Student: The target is single-stranded DNA-binding protein from Pedobacter, possibly just one domain of it.

Target sequence: MERVKNSVRLTGYAGADPVIVHFASEKKLARLSLGVHEFYKNSLGEAVDQTQWFQLIFWNQKVELVEGVVKKGSALRVEGKLSVQSFTDKNGEQRYLTEIVVNELEMVDKYQL

Starting minibinder: DEEEERERAILRALEEAMELIYELAEAYPGNEEVRSYYESARRLFRRARSPGFSYALRQSVLDILITAYLEMLREVR

In silico complex, binder last:
């Protein structure tokens, strides 16, 4: 195997039910927001507890990993890659959509959050 | 209040994304793939505007509309 250039692994919980859409071109996708808790001490020694939100996308057969299985609050471990998409909006401004393209997902115990 | 302002902003963003999709579909009326993306996006857009849709779900729909637009562009390039 060649060296890894783009890989992300995250464990967290679903912030809402997945949104799933089927296109006529045999393409389907699902989107899901993943909340990852971070608990650490800052440079002043103060406890910090915050949630980082990541946007997951599942293409085609990967939609089966979430459809009918994942719900708001589901505890998940995912592996995938980062992707940044860009487009020009109606005002001519460049906009960006950062997402994790999921390769693998497993349901986990809530105590692993 | 701030909650109402946030709701207005996400609904406006959904409309703007749908406008991009609509204009592209109108530019290529004979392209079946583009029309299929348009029809799927339109149905999802209507669902996202319902009063029962949470902010988080509306964000997911907005991102799907943007993704659909990008796929439509690939179909015509």

Tutor: Every structure and every effect on binding here comes from computation, not experiment.

Student: Is predicted binding preserved, improved or reduced following A68R?

Tutor: Greatly reduced. Ala68, on the binder's third helix, rests against the target's Phe23, and with arginine the model cannot place the binder reliably. A long, charged side chain probably finds no room where a methyl group fits.

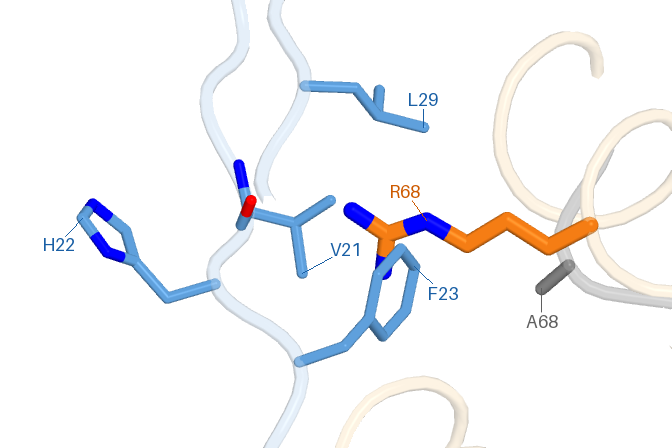
A68R laid onto the parent's pose near target Val21, Phe23 and Leu29, with the old side chain gray, the new one orange and target residues blue. Here and below, any dashes link polar atoms that lie close in one sampled model; the text goes by what most predictions agree on, which may be fewer bonds.

Student: Is the L70R variant predicted to bind more strongly?

Tutor: No, it appears comparable. On helix three, arginine keeps leucine's packing against target Gln85 and adds a hydrogen bond to the backbone of target Ser86, while binder Arg74 loses its bond to Gln85. Arginine's long stem may stand in for leucine. The parent sequence stays.

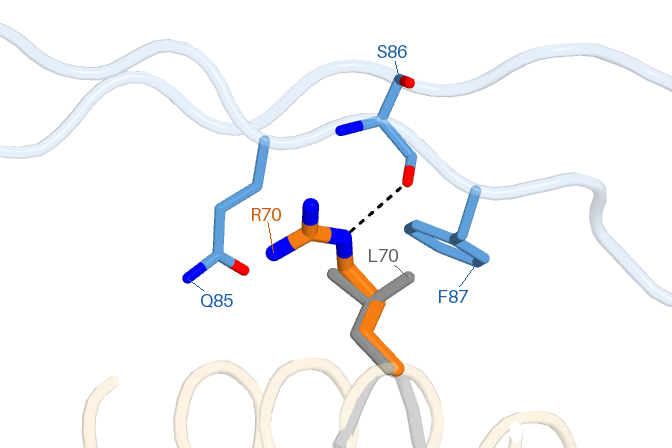
L70R beside target Gln85, Ser86 and Phe87.

Student: Consider L20H. Does it raise, lower or preserve predicted binding?

Tutor: It lowers it. Leu20, on helix one, lies against the target's Phe87 and Lys90. Histidine keeps Lys90 but trades Phe87 for Asp89, and binder Glu23 and Arg74 lose their polar links to the target. A more polar ring may suit this spot less well than leucine.

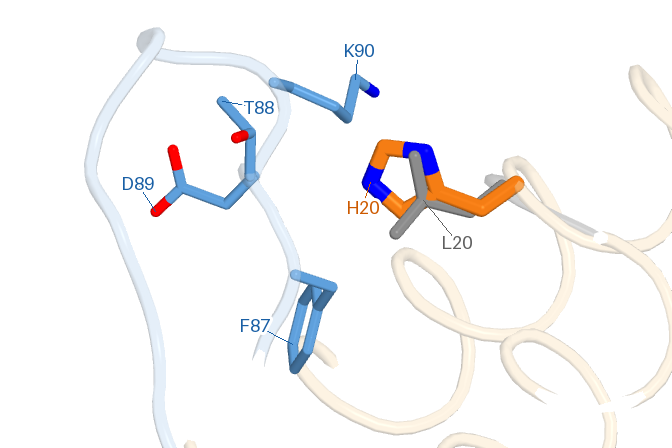
L20H near target Phe87, Asp89 and Lys90.

Student: Does the L44W+I64Q variant lose affinity in the model?

Tutor: Yes, a great deal, and no dependable complex emerges. Leu44 on helix two touches target Val19, while Ile64 on helix three nestles among target Val19, Val21, Leu29 and Arg31. Extra bulk or a polar amide could each spoil this largely hydrophobic patch, and the pair cannot separate them.

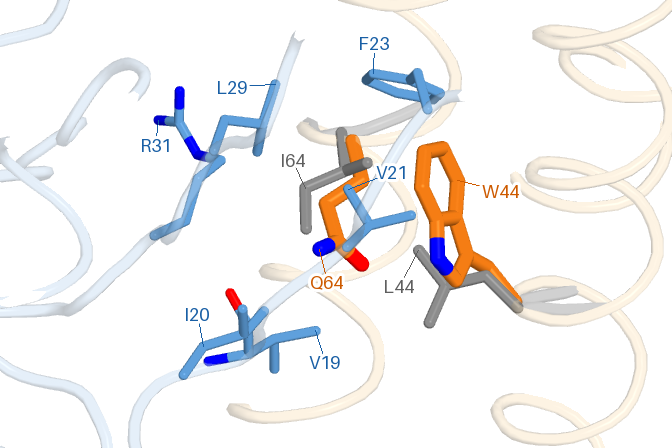
L44W+I64Q laid onto the parent's pose near target Val19, Val21, Leu29 and Arg31.

Student: Which direction does computed affinity move with R74L?

Tutor: Sharply downward. Arg74, near the end of helix three, hydrogen-bonds to target Gln85, whereas leucine makes no lasting contact. That bond also vanishes with L70R at no clear cost, so its loss alone does not explain the drop.

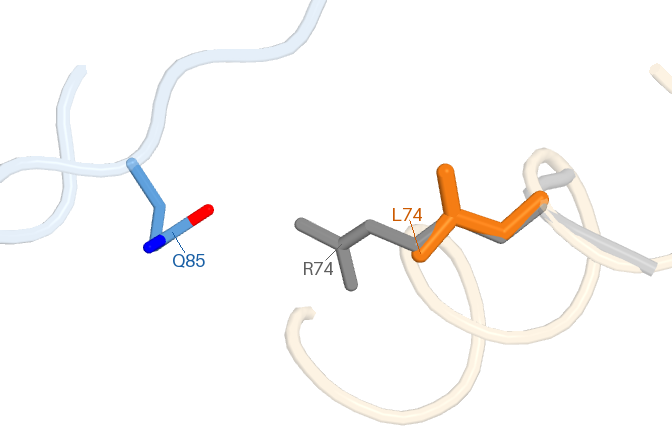
R74L beside target Gln85.

Student: Predict the outcome of L20H+E71M on complex formation.

Tutor: It is predicted to be disfavoured. His20 again misses target Phe87, though it hydrogen-bonds to the backbone of target Lys90. On helix three, Met71 gives up glutamate's salt bridge with target Lys27 and packs against target Phe23 and Trp59. L20H is a setback by itself, so methionine need not be to blame.

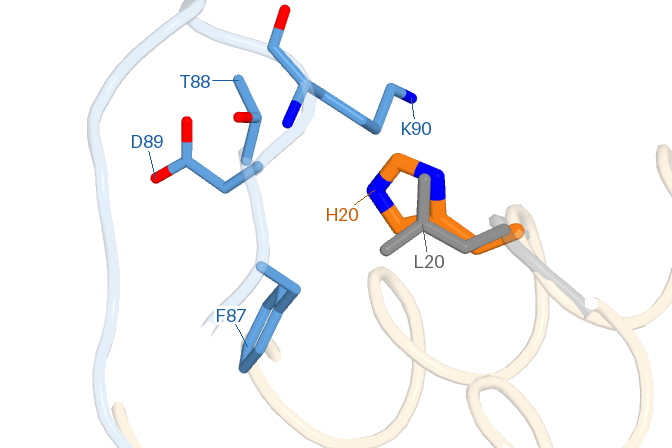
The L20H swap of this pair, near target Phe87, Asp89 and Lys90.

Student: After E19W, is modelled binding preserved, improved or reduced?

Tutor: Preserved. Tryptophan on helix one still leans on target Lys90, but the salt bridges to that lysine from binder Glu19 and Glu23 both go. Packing along the lysine's stem may compensate. The parent sequence is unchanged.

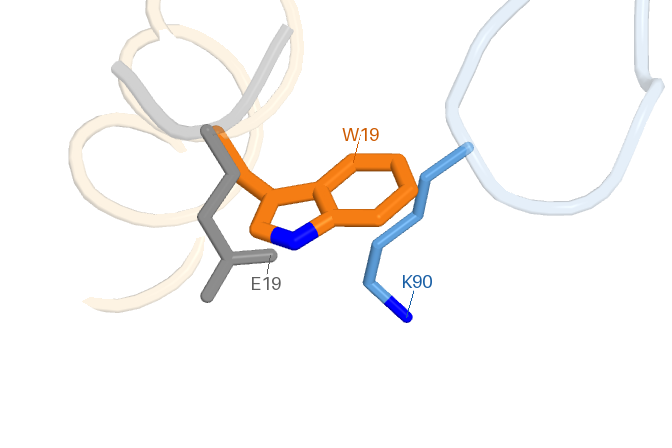
E19W beside target Lys90.

Student: Is Y37L+D63F predicted to bind more strongly?

Tutor: No, about equally, so neither swap is kept. Leucine on helix two maintains tyrosine's contact with target Phe23. On helix three, Phe63 sacrifices aspartate's salt bridge with target Arg31 but packs against the target's Arg31, Gln55 and Leu97. Binder Thr67 gains a hydrogen bond to Arg31, perhaps offsetting the loss.

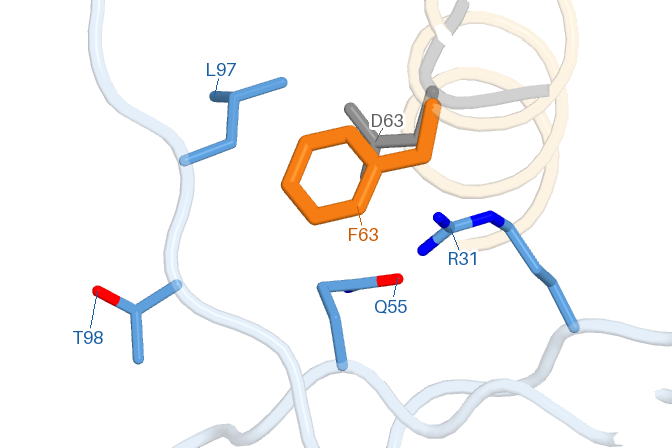
The D63F swap of this pair, near target Arg31, Gln55 and Leu97.

Student: Consider E16R. What does it do to predicted binding?

Tutor: It preserves it. Both glutamate and arginine at this helix-one position merely graze target Lys90, which may be why reversing the charge matters so little. The parent sequence stays.

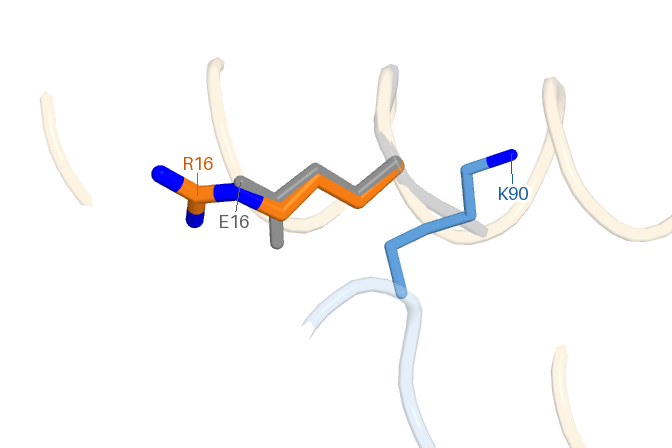
E16R near target Lys90.

Student: Is E16D+S60M expected to lose affinity?

Tutor: No, it gains affinity in the model and becomes the parent sequence. Asp16 now packs against target Lys90 and forms a salt bridge with it, although binder Glu23 loses its own and Arg74 lets go of target Gln85. On helix three, Ser60 touches only target Val19, while methionine also reaches target Arg31 and Leu32. Charge pairing, broader packing or both could be responsible.

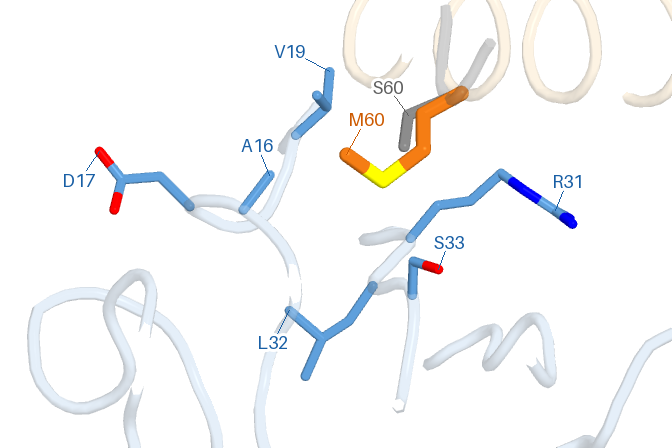
The S60M swap of this pair, near target Val19, Arg31 and Leu32.

Student: Which way does predicted affinity move with D63L+E71L?

Tutor: It stays put, as does the parent sequence. The binder's salt bridges to target Arg31 and Lys27 disappear, but Leu63 packs against target Arg31, Gln55 and Leu97, and Leu71 against target Lys27 and Trp59. Hydrophobic contact seems a fair substitute for charge here.

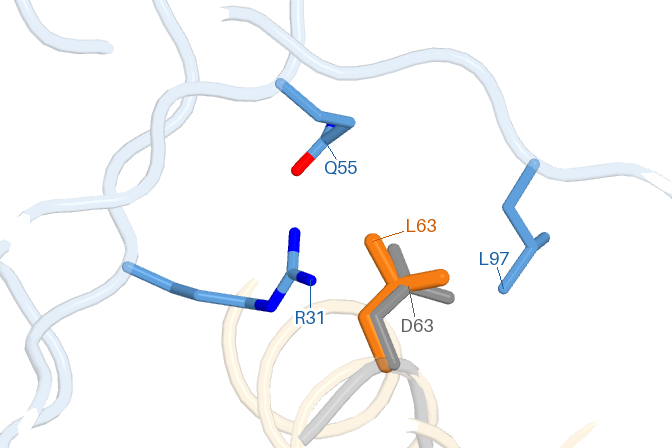
The D63L swap of this pair, near target Arg31, Gln55 and Leu97.

Student: Predict the effect of E71Q on complex formation.

Tutor: It is predicted to be essentially unaffected, and the swap is not kept. Glutamine replaces the salt bridge to target Lys27 with a hydrogen bond and still lies against target Trp59. The negative charge looks dispensable.

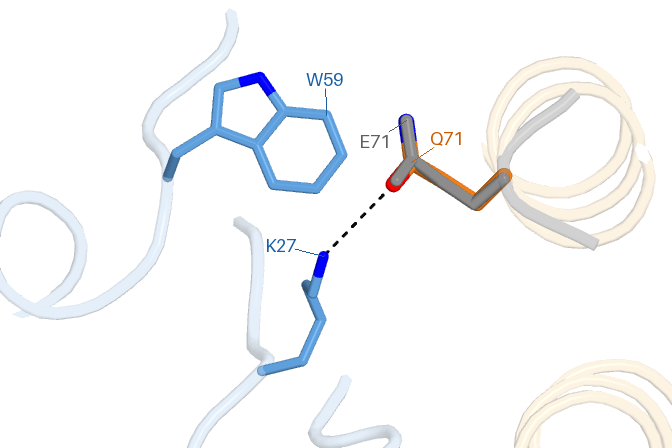
E71Q beside target Lys27 and Trp59.

Student: Is computed binding preserved, improved or reduced following L70D?

Tutor: Much reduced. Leucine packs against target Gln85, but aspartate scarcely reaches it. Since arginine is tolerated here, the likely trouble is a short, negatively charged side chain with little hydrocarbon to offer.

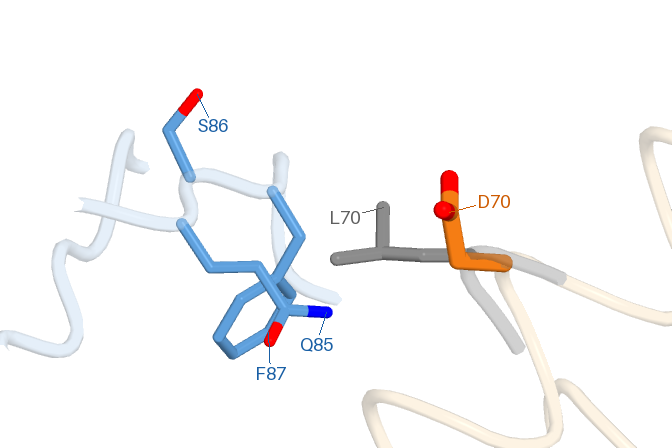
L70D near target Gln85, Ser86 and Phe87.

Student: Is D63F on its own predicted to bind more strongly?

Tutor: No, it appears comparable. The ring again exchanges the salt bridge for packing against target Arg31, Gln55 and Leu97. Binder Ile66 picks up Leu97 and binder Thr67 bonds to Arg31, yet these additions bring no net gain. Asp63 stays.

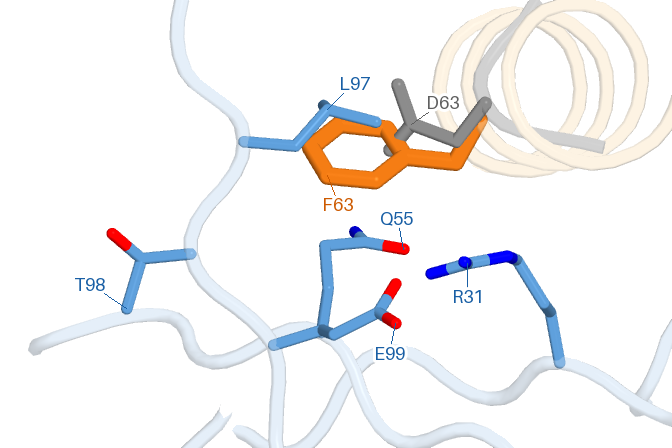
D63F near target Arg31, Gln55 and Leu97.

Student: Consider L44D. Does it raise, lower or preserve modelled binding?

Tutor: It lowers it severely, leaving no trustworthy placement of the binder. In the current parent sequence, Leu44 touches target Val21. A carboxylate beside that nonpolar surface is probably costly, and it may also unsettle the binder's helices.

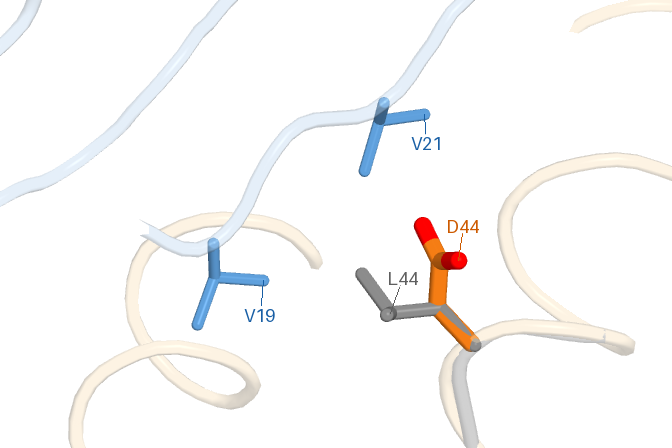
L44D laid onto the parent's pose near target Val19 and Val21.

Student: Does L57Q lose affinity in the predictions?

Tutor: No, it gains, and joins the parent sequence. Leu57, early in helix three, only brushes the target's Ala16, Asp17 and Val19. Glutamine settles against Val19, and binder Arg74 recovers its hydrogen bond to target Gln85. A flexible, polar side chain may suit this edge of the interface better.

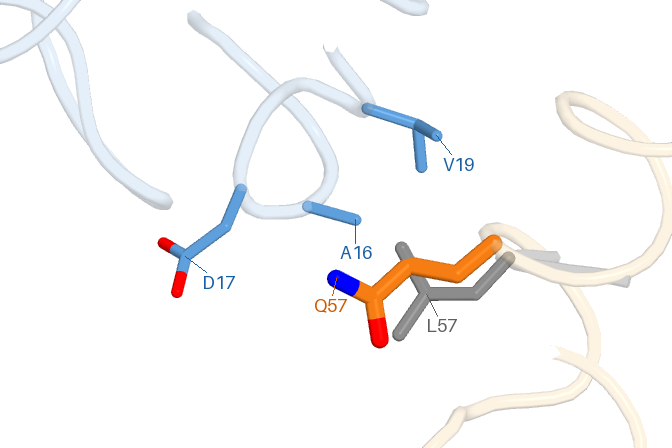
L57Q near target Ala16, Asp17 and Val19.

Student: Which direction does expected affinity move with S36D+M60Q?

Tutor: Downward. On helix two, Asp36 keeps serine's hydrogen bond to the backbone of target Ala24 and adds one to target Ser25. Gln60 bonds to target Arg31 and Gln55 but loses methionine's contact with target Ser33. The new polar groups may not repay the cost of shedding water, though neither swap can be singled out.

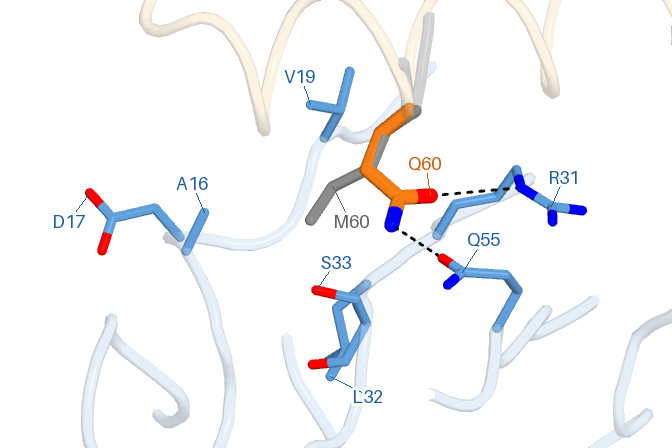
The M60Q swap of this pair, near target Val19, Arg31, Ser33 and Gln55.

Student: Predict the outcome of S40R on complex formation.

Tutor: The model disfavours it. Ser40, on helix two, sits against target Phe23. Arginine keeps that contact, packs against target His22 and bonds to its backbone, but binder Tyr37 loses a hydrogen bond to target Lys27. The larger side chain may nudge its neighbours out of place.

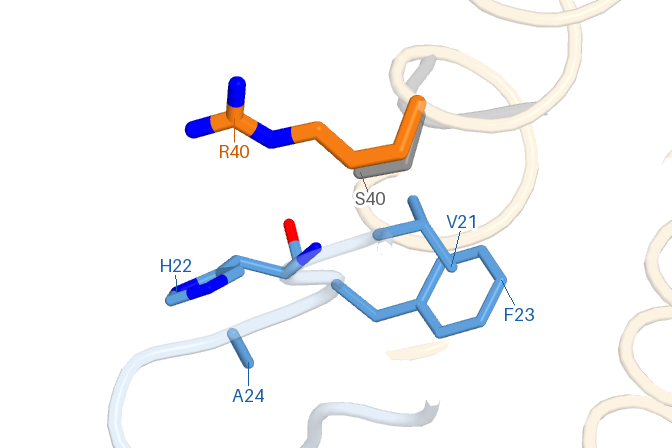
S40R beside target His22 and Phe23.

Student: Is predicted binding preserved, improved or reduced following L14S?

Tutor: Improved, so it enters the parent sequence. Neither residue at this helix-one position holds a contact with the target. Elsewhere, binder Gln57 gains a hydrogen bond to the backbone of target Asp17 and binder Thr67 gains one to target Arg31, while binder Leu20 leaves target Phe87 and Asp89. The helices may shift subtly, but the contacts give no direct explanation.

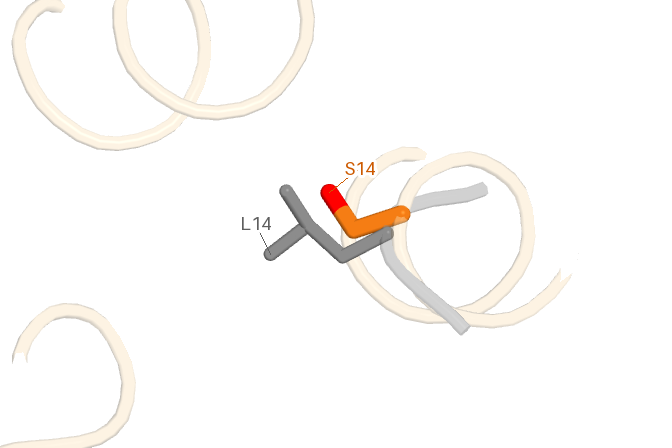
L14S, with no target residue close enough to be drawn.

Student: Which design is best overall?

Tutor: The one carrying L14S+E16D+L57Q+S60M. It is predicted to bind far better than the starting design, with a confidently modelled interface.

Its sequence: DEEEERERAILRASEDAMELIYELAEAYPGNEEVRSYYESARRLFRRARSPGFSYAQRQMVLDILITAYLEMLREVR

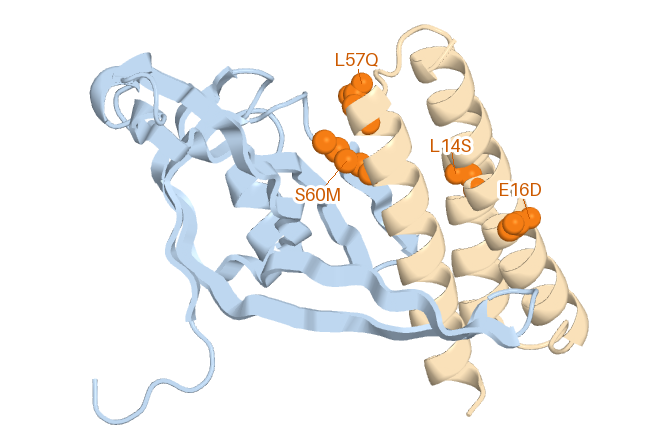
The whole final complex, with the target pale blue, the binder pale orange and side chains that differ from the start as orange spheres.

Student: What does this target want from a binder?

Tutor: The predictions favor a helix laid across its strands, with hydrophobic side chains at the centre. Binder Ile64 and Met60 cover the surface around target Val19 and Arg31, although neither is tested alone. Small residues at binder positions 40 and 68 suit target Phe23. Position 70 takes leucine or arginine beside target Gln85, and Arg74 and Leu44 are worth keeping.

Toward the edges, the predictions favor binder Gln57 near target Asp17 and Val19, Leu20 against target Lys90, and Ser14 away from the interface. Asp16 pairs with that lysine, but its benefit cannot be separated from Met60's. The salt bridges from binder positions 19, 63 and 71 appear replaceable.

The swaps to avoid, by these predictions, are arginine at 40 or 68, aspartate at 44 or 70, histidine at 20 and leucine at 74, along with the pairs L44W+I64Q and S36D+M60Q. Extra hydrogen bonds alone do not reliably improve predicted binding.